User: Which surface of the bacterial enzyme 8-oxo-dGTP diphosphatase does this nanobody cover?

Target: MAERFLQPDGHLHGVVVACQRADGRWLMIRRSSSVPAPLKVCFPGGALDEGEDQETTLVREMQEELGAIVEPIQCVWNHRWPDRALTLWGWLAELKSTTLTPSPDEVHEILWLSETEALSHPDVLPNTDKFLAALRQAMG

Starting nanobody: QVQLVESGGGLVQPGRSLRLSCAASGYTIKRYVMAWYRQAPGKQRELVASIGSNGRAGYADSVKGRFTISRDNGKNTVYLQMNSLKPEDTAVYYCNVVFDFYWGQGTQVTVSS

Predicted structure:
């Protein structure tokens, strides 16, 4: 039988995925106008489906959103929202693709942003600063 | 305009059933994990049920066997069938896309004799 979707603490889970280009910029997206949090800037990712682990979800979401082939490297961060029963996991991953095919239903544009550009972006989602800090620490 | 609107709540006697609906507009729900939450007076909001894009569902222990979450992607709608209702199920019920941080107004369910 598939495991319960909910963990013992009753949380749902999701992932965000950080892939770095050789010039140090991070692969980020502007969300489409037809998804929740429309037109915001964030790392790509999504929620775990029932029975998926984080690595499977990460690979599936990158393919679906960006046509991207990635290899998970390590989870470097998490953030919890107790009032929503949510935990978000932040993963470092290696981008294996040379060409990306963003899904227009989900992605308005691809953005390659430095940490400084992402932190100062007026449309960036909350907690992006915390994930970026964890990425810096993991790579240091 | 992205919206989720909950409906179907009401006042019912213990042991009865209700079916809640969650209609989405401004986006299609088929790729998203959808969830029902509830909040009783003076308590924290809690996750009740979730349904993945693959149609698989998960439930809190307190409702397992009594509640069924379902989705109709053609109608862009999620449902919560609530059977064998108990007074402790009394709450405002909220529908959401997992990781959407907006809460709608919800729909009140009151189970009382």
């Amino acid at each position: 039988m598939a495991e319960r979707f909910l963990q013992p603490d009753g949380h749902l889970h999701g992932v965000v995925v950080a892939c770095q280009r050789a010039d140090g910029r991070w692969l980020m997206i502007r969300r489409s106008s037809s998804v929740p949090a429309p037109l915001k800037v964030c790392f790509p990712g999504g929620a775990l489906d029932e029975g998926e682990d984080q690595e499977t979800t990460l690979v599936r979401e990158m393919q679906e959103e960006l046509g991207a082939i990635v290899e998970p490297i390590q989870c470097v961060w998490n953030h919890r929202w107790p009032d929503r029963a949510l935990t978000l996991w932040g993963w470092l991953a290696e981008l294996k693709s040379t060409t990306l095919t963003p899904s227009p239903d989900e992605v308005h544009e691809i953005l390659w942003l430095s940490e400084t550009e992402a932190l100062s972006h007026p449309d960036v989602l909350p907690n992006t600063d915390k994930f970026l800090a964890a990425l810096r620490q993991a790579m240091g | 305009q992205v919206q989720l609107v909950e409906s179907g709540g009401g006042l019912v006697q213990p042991g009865r059933s209700l079916r809640l609906s969650c209609a989405a507009s401004g986006y299609t729900i088929k790729r998203y994990v959808m969830a029902w939450y509830r909040q009783a007076p003076g308590k924290q909001r809690e996750l009740v049920a979730s349904i993945g894009s693959n149609g698989r569902a998960g439930y809190a222990d307190s409702v397992k066997g009594r509640f069924t979450i379902s989705r109709d992607n053609g109608k862009n709608t999620v449902y919560l069938q609530m059977n064998s209702l108990k007074p402790e199920d009394t709450a405002v019920y909220y529908c959401n896309v997992v990781f959407d941080f907006y809460w709608g107004q919800g729909t009140q369910v009151t189970v009382s004799s």

Expert: It covers strands bearing the target's Leu12, Ala47 and Leu86, and loops around Phe5, Pro36 and Arg84. All structures and binding effects here are computed predictions, not measurements. Numbering is sequential along each chain, without an antibody scheme. Substituted residues are the binder's, and the partners they touch are the target's.

User: Arg31 in CDR1 forms a salt bridge with Glu106. Does R31N leave binding increased, decreased or unchanged?

Expert: Decreased, in the prediction. Asn31 still hydrogen-bonds to Glu106, but probably cannot replace the charge pairing in this pose. The starting design remains the incumbent, the best so far.

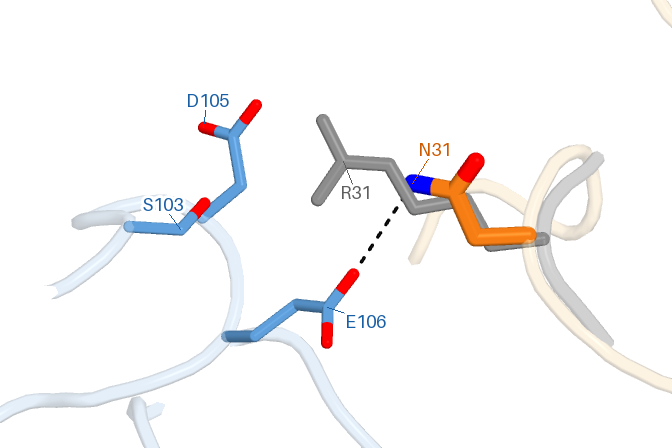
R31N near the target's Asp105 and Glu106, with the old side chain gray, the new one orange and target residues blue. Dashes in these pictures mark polar contacts in a single prediction; some don't hold up in repeat predictions, and the text doesn't count them.

User: Val33 touches Phe5 and Ala47, while Phe99 in CDR3 nestles against Gly14, Trp81, Leu86 and Leu88. Which way would V33K with F99Y move binding?

Expert: Sharply downward, as modelled. No reliable pose emerges, so contacts cannot explain it. Burying a charge or a hydroxyl on this nonpolar surface may be costly.

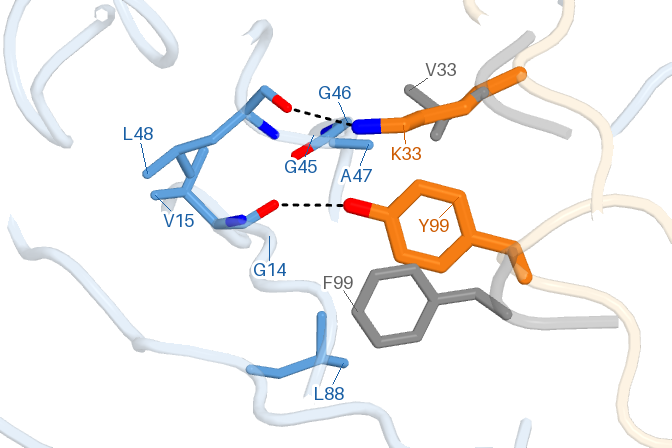
V33K and F99Y with the target's Gly14, Ala47 and Leu88.

User: Gly58 in CDR2 only grazes Phe5 and Glu50, and Phe99 occupies that nonpolar patch. How do G58Y and F99W affect the bound state?

Expert: It is predicted to be stabilised, and this variant becomes the incumbent. The pose shifts. Tyr58 rests on Leu6 and Gly10 and hydrogen-bonds to the Gln7 backbone. Trp99 hydrogen-bonds to Glu3 and touches the target's Arg31, Pro36, Ala37 and Leu86. The larger aromatics plausibly fill more space, though their contributions cannot be separated.

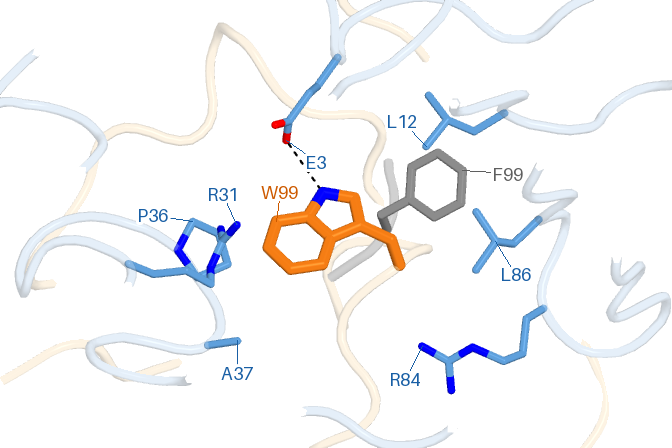
F99W with the target's Glu3, Pro36 and Leu86.

User: Consider R31N in this pose, where the binder's Arg31 touches Met1 and pairs with Glu106. Does it raise, lower or preserve binding?

Expert: It roughly preserves predicted binding, and the incumbent stays. Asn31 merely brushes Glu3 and Arg4, so the salt bridge seems dispensable after the shift.

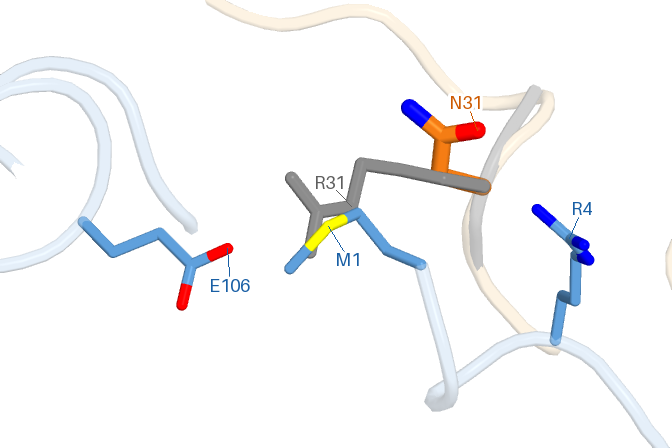
R31N with the target's Met1, Arg4 and Glu106.

User: In CDR3, Asn96 grazes Arg84, and Tyr102 lies against Ala37, Lys40 and Pro126. How would you classify N96S with Y102L?

Expert: Predicted binding is greatly decreased. Ser96 hydrogen-bonds to Arg84, but Leu102 finds no lasting partner, and the binder's Trp99 loses its bond to Glu3. Removing the ring's broad contact may contribute.

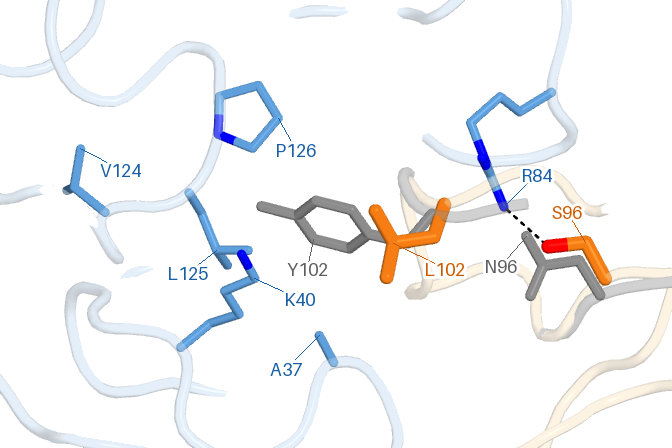
N96S and Y102L with the target's Lys40, Arg84 and Pro126.

User: Tyr32 touches Glu3 and Pro36, Ser53 touches Arg4, and Asp100's backbone bonds to Arg84. Where would Y32F, S53G and D100E move binding?

Expert: Downward, by prediction. Phe32 keeps only Pro36, Gly53 keeps only a backbone bond to Arg4, and Glu100 adds a hydrogen bond to the Ala37 backbone. Lost packing near the target's N-terminus may outweigh that gain.

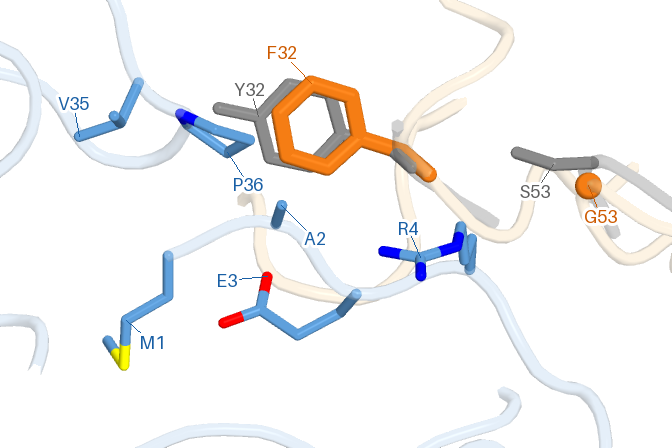
Y32F and S53G with the target's Glu3, Arg4 and Pro36.

User: Tyr27 in CDR1 rests on Pro36, Ser53 on Arg4, and Tyr58 on Leu6 and Gly10. What do Y27P, S53E and Y58E do to the bound state?

Expert: The modelled complex is strongly destabilised. Pro27 meets Ser34 and Glu53 forms a salt bridge with Arg4, while Glu58 retains only Gly10. The new charge pair probably cannot make up for the missing aromatic rings.

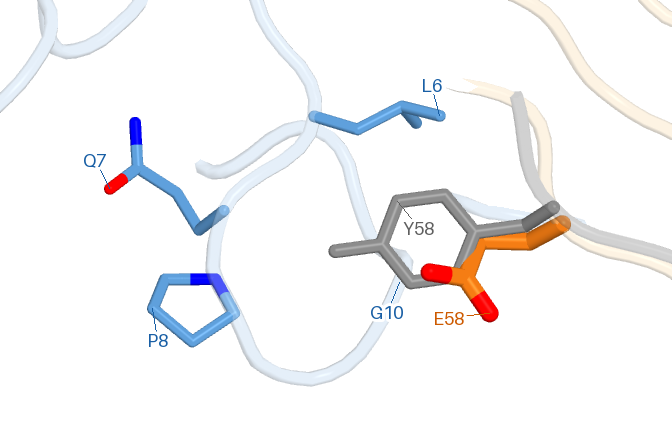
Y58E with the target's Leu6, Gln7 and Gly10.

User: Gly52 in CDR2 hardly reaches Arg4 and Leu6. Does G52T raise, lower or preserve binding?

Expert: It raises predicted binding and joins the incumbent. Thr52 packs against Arg4, Phe5 and Leu6, so its small branched side chain likely fills a gap that glycine leaves open.

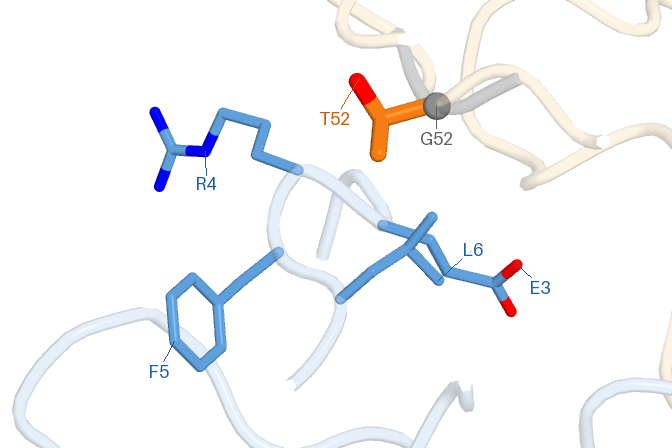
G52T with the target's Arg4, Phe5 and Leu6.

User: Val33 now touches Glu3 and Leu6, and Tyr58 touches Gly10. Classify the effect of V33I with Y58G.

Expert: Computed binding is decreased. Ile33 adds Leu12 to its contacts, but Gly58 holds nothing steadily, and the binder's Thr52 loses Phe5. The extra methyl group may be too little to offset a lost ring.

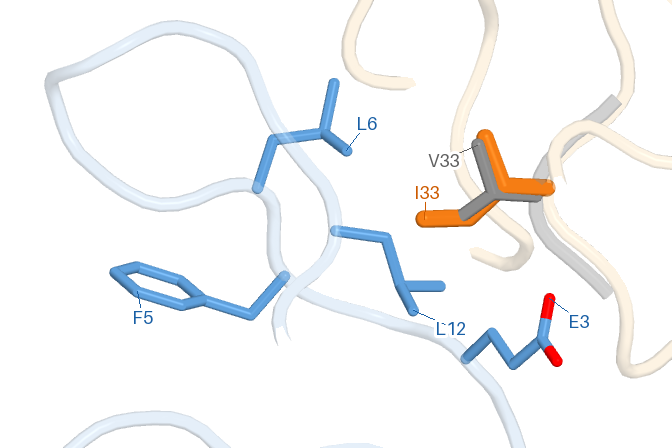
V33I with the target's Glu3, Leu6 and Leu12.

User: Tyr32 contacts Glu3 and Pro36, Arg56 in CDR2 pairs with Glu50, and Val97 in CDR3 touches Pro36. Which way would Y32N, R56W and V97L move binding?

Expert: Steeply downward, in the prediction. Asn32 keeps only Pro36, Trp56 trades the salt bridge for Leu6, and Leu97 leaves Pro36 and just skims Arg84. Thinner packing around that proline is one possible cause.

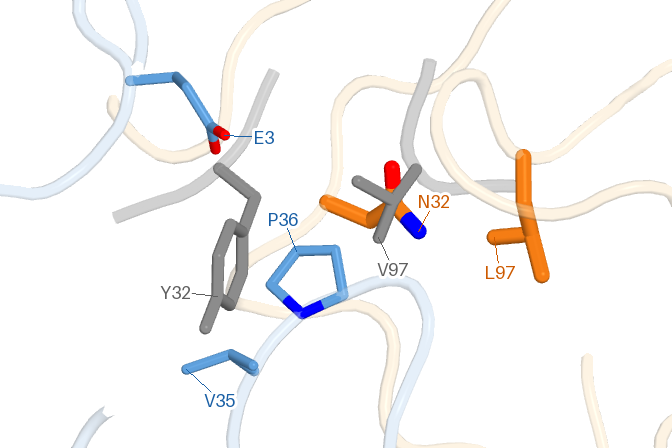
Y32N and V97L with the target's Glu3, Val35 and Pro36.

User: Phe101 in CDR3 lies against Trp81, Arg84 and Leu86. How would you characterise the impact of F101D?

Expert: The bound state is predicted to be about as stable, so the incumbent stays. Asp101 scarcely reaches Arg84 and Pro126, but the binder's framework residues Tyr37 and Arg45 gain contacts with Asp83, which may compensate.

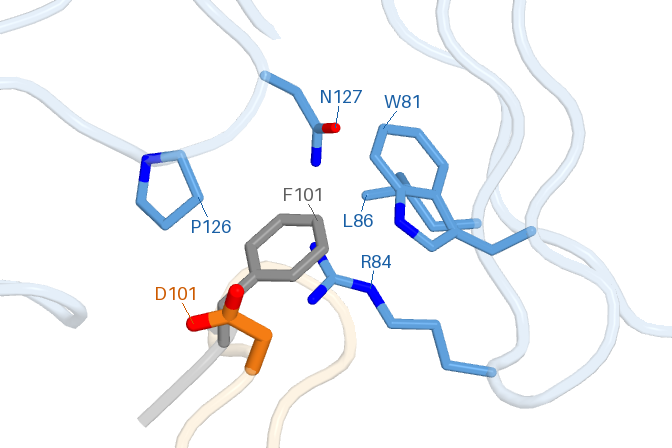
F101D with the target's Trp81, Arg84 and Leu86.

User: Consider S50Q in CDR2, where serine lightly brushes Leu6 and Gly10. Does it raise, lower or preserve binding?

Expert: It greatly lowers expected binding. Gln50 presses on Leu6, while the binder's Val33 loses its packing and hydrogen bond with Glu3. The longer side chain probably crowds the target's N-terminal segment out of place.

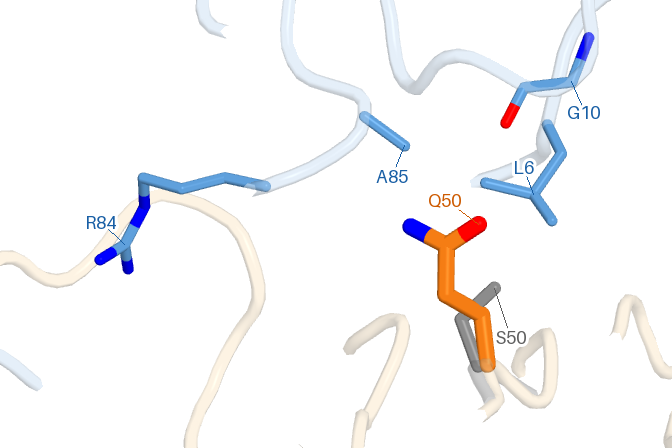
S50Q with the target's Leu6, Gly10 and Ala85.

User: Tyr58 rests on Gly10. Is binding increased, decreased or unchanged by Y58S alone?

Expert: Decreased, as modelled. Ser58 makes no persistent contact, suggesting that the ring supplies the reach to this loop. That also fits the variants with glycine or glutamate here.

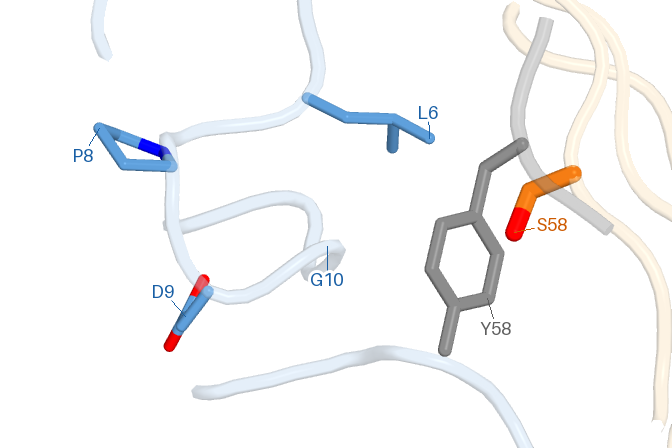
Y58S with the target's Pro8, Asp9 and Gly10.

User: Thr52 sits against Arg4, Phe5 and Leu6. In what direction, if any, would T52L move binding?

Expert: Predicted binding moves downward. Leu52 touches the same residues, so its contacts do not explain the drop. The binder's Val33 loses Leu6, hinting that extra bulk disturbs neighbouring packing.

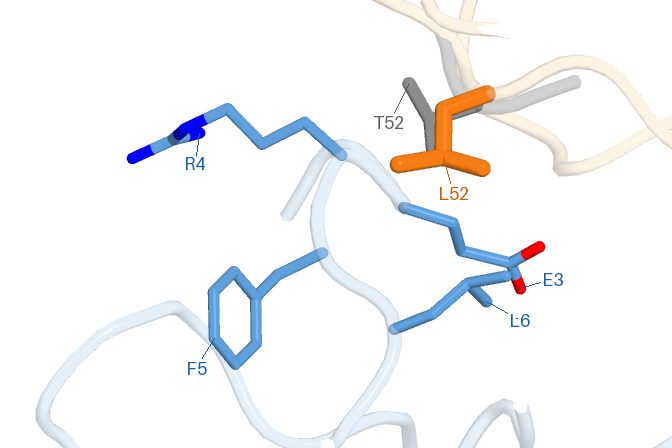
T52L with the target's Arg4, Phe5 and Leu6.

User: The binder's Arg31 contacts Ala2, Glu3 and Glu106, and Phe101 contacts Trp81, Arg84 and Leu86. How do R31N and F101D together affect the bound state?

Expert: Its computed stability is essentially unaltered, and the incumbent stays. Asn31 keeps Ala2 and a backbone bond to Glu3, while Asp101 touches Pro126. Neither original side chain appears essential in this pose.

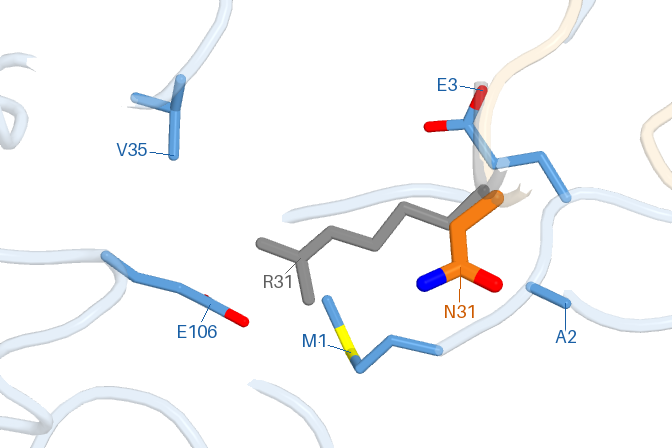
R31N with the target's Ala2, Glu3 and Glu106.

User: Tyr27 touches Val35 and Pro36, Val33 holds Glu3 and Leu6, and Tyr102 meets Ala37, Lys40 and Leu125. Do Y27L, V33S and Y102F raise, lower or preserve binding?

Expert: They lower predicted binding substantially. Leu27 keeps its partners, Ser33 exchanges Glu3 and Leu6 for Leu12, and Phe102 loses Ala37. A looser grip on the target's N-terminus may matter, though no substitution is isolated.

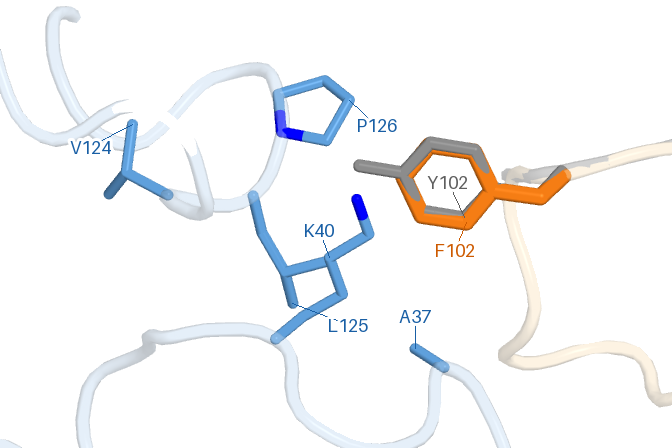
Y102F with the target's Ala37, Lys40 and Leu125.

User: Thr52 contacts Arg4, Phe5 and Leu6, and Arg56 pairs with Glu50. Classify T52Y with R56Y.

Expert: Modelled binding is decreased. Tyr52 keeps those partners and hydrogen-bonds to the Leu12 backbone, while Tyr56 leaves Glu50 for Leu6. The binder's Val33 again loses Leu6, so crowding is plausible, as with T52L.

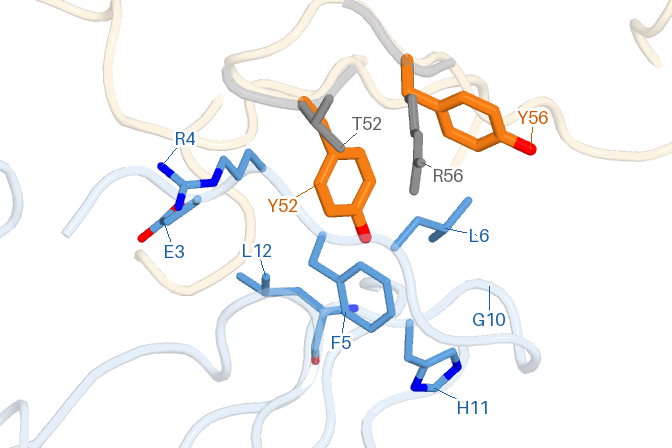
T52Y and R56Y with the target's Arg4, Leu6 and Leu12.

User: The binder's Arg31 and Arg56 pair with Glu106 and Glu50, and Asp100's backbone bonds to Arg84. Which way would R31N, R56N and D100E move binding?

Expert: Upward, by prediction, making this variant the incumbent. Both salt bridges disappear: Asn31 keeps Ala2 and Glu3, and Asn56 only skims Arg4 and Leu6. Glu100 keeps the Arg84 bond and reaches the Ala37 backbone, while the binder's Tyr37 and Arg45 engage Asp83. Glutamate's extra length may help link the target's loops, but D100E also appears in a losing variant and cannot take sole credit.

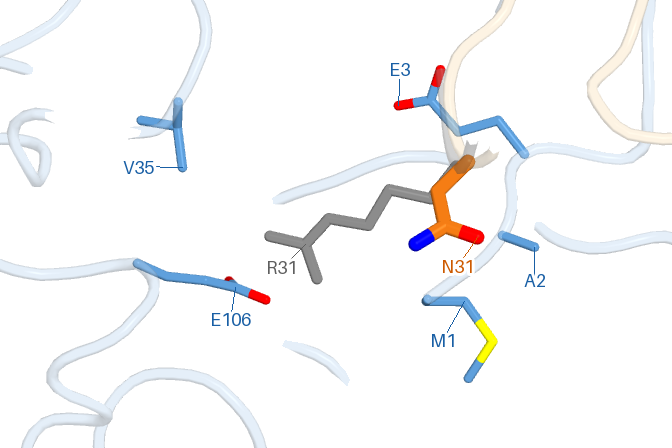
R31N with the target's Ala2, Glu3 and Glu106.

User: Which design is best overall, and what does this target want from a binder?

Expert: The incumbent, carrying R31N, G52T, R56N, G58Y, F99W and D100E, is predicted to bind far better than the start, with a confidently modelled interface.

Its sequence: QVQLVESGGGLVQPGRSLRLSCAASGYTIKNYVMAWYRQAPGKQRELVASITSNGNAYYADSVKGRFTISRDNGKNTVYLQMNSLKPEDTAVYYCNVVWEFYWGQGTQVTVSS

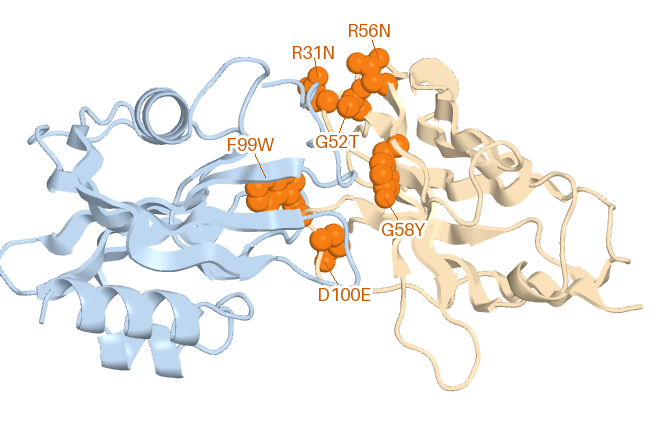
The whole final complex, with the target pale blue, the binder pale orange and side chains that differ from the start as orange spheres.

The predictions favor a close fit along the target's N-terminal segment. On the binder, that means a compact Val33 against Glu3 and Leu6, a small Ser50, a modestly sized Thr52, and an aromatic Tyr58 reaching the loop around Gly10. Single substitutions support the choices at 50, 52 and 58.

In CDR3 they favor a large aromatic Trp99, which bonds to Glu3 and covers Leu12, Ala47, Leu86 and Leu88, along with Glu100 spanning Ala37 and Arg84, and Tyr102 against Lys40. The binder's Tyr27, Tyr32 and Val97 supply nonpolar packing around the target's Pro36. These preferences come from combined substitutions and are less certain.

In the shifted pose, the binder's arginines at 31 and 56 appear dispensable, and position 101 tolerates aspartate. The predictions argue against extra bulk at 50 or 52, against removing the ring at 58 and, more tentatively, against polar or charged residues at 33 or replacing the tyrosines at 27, 32 and 102.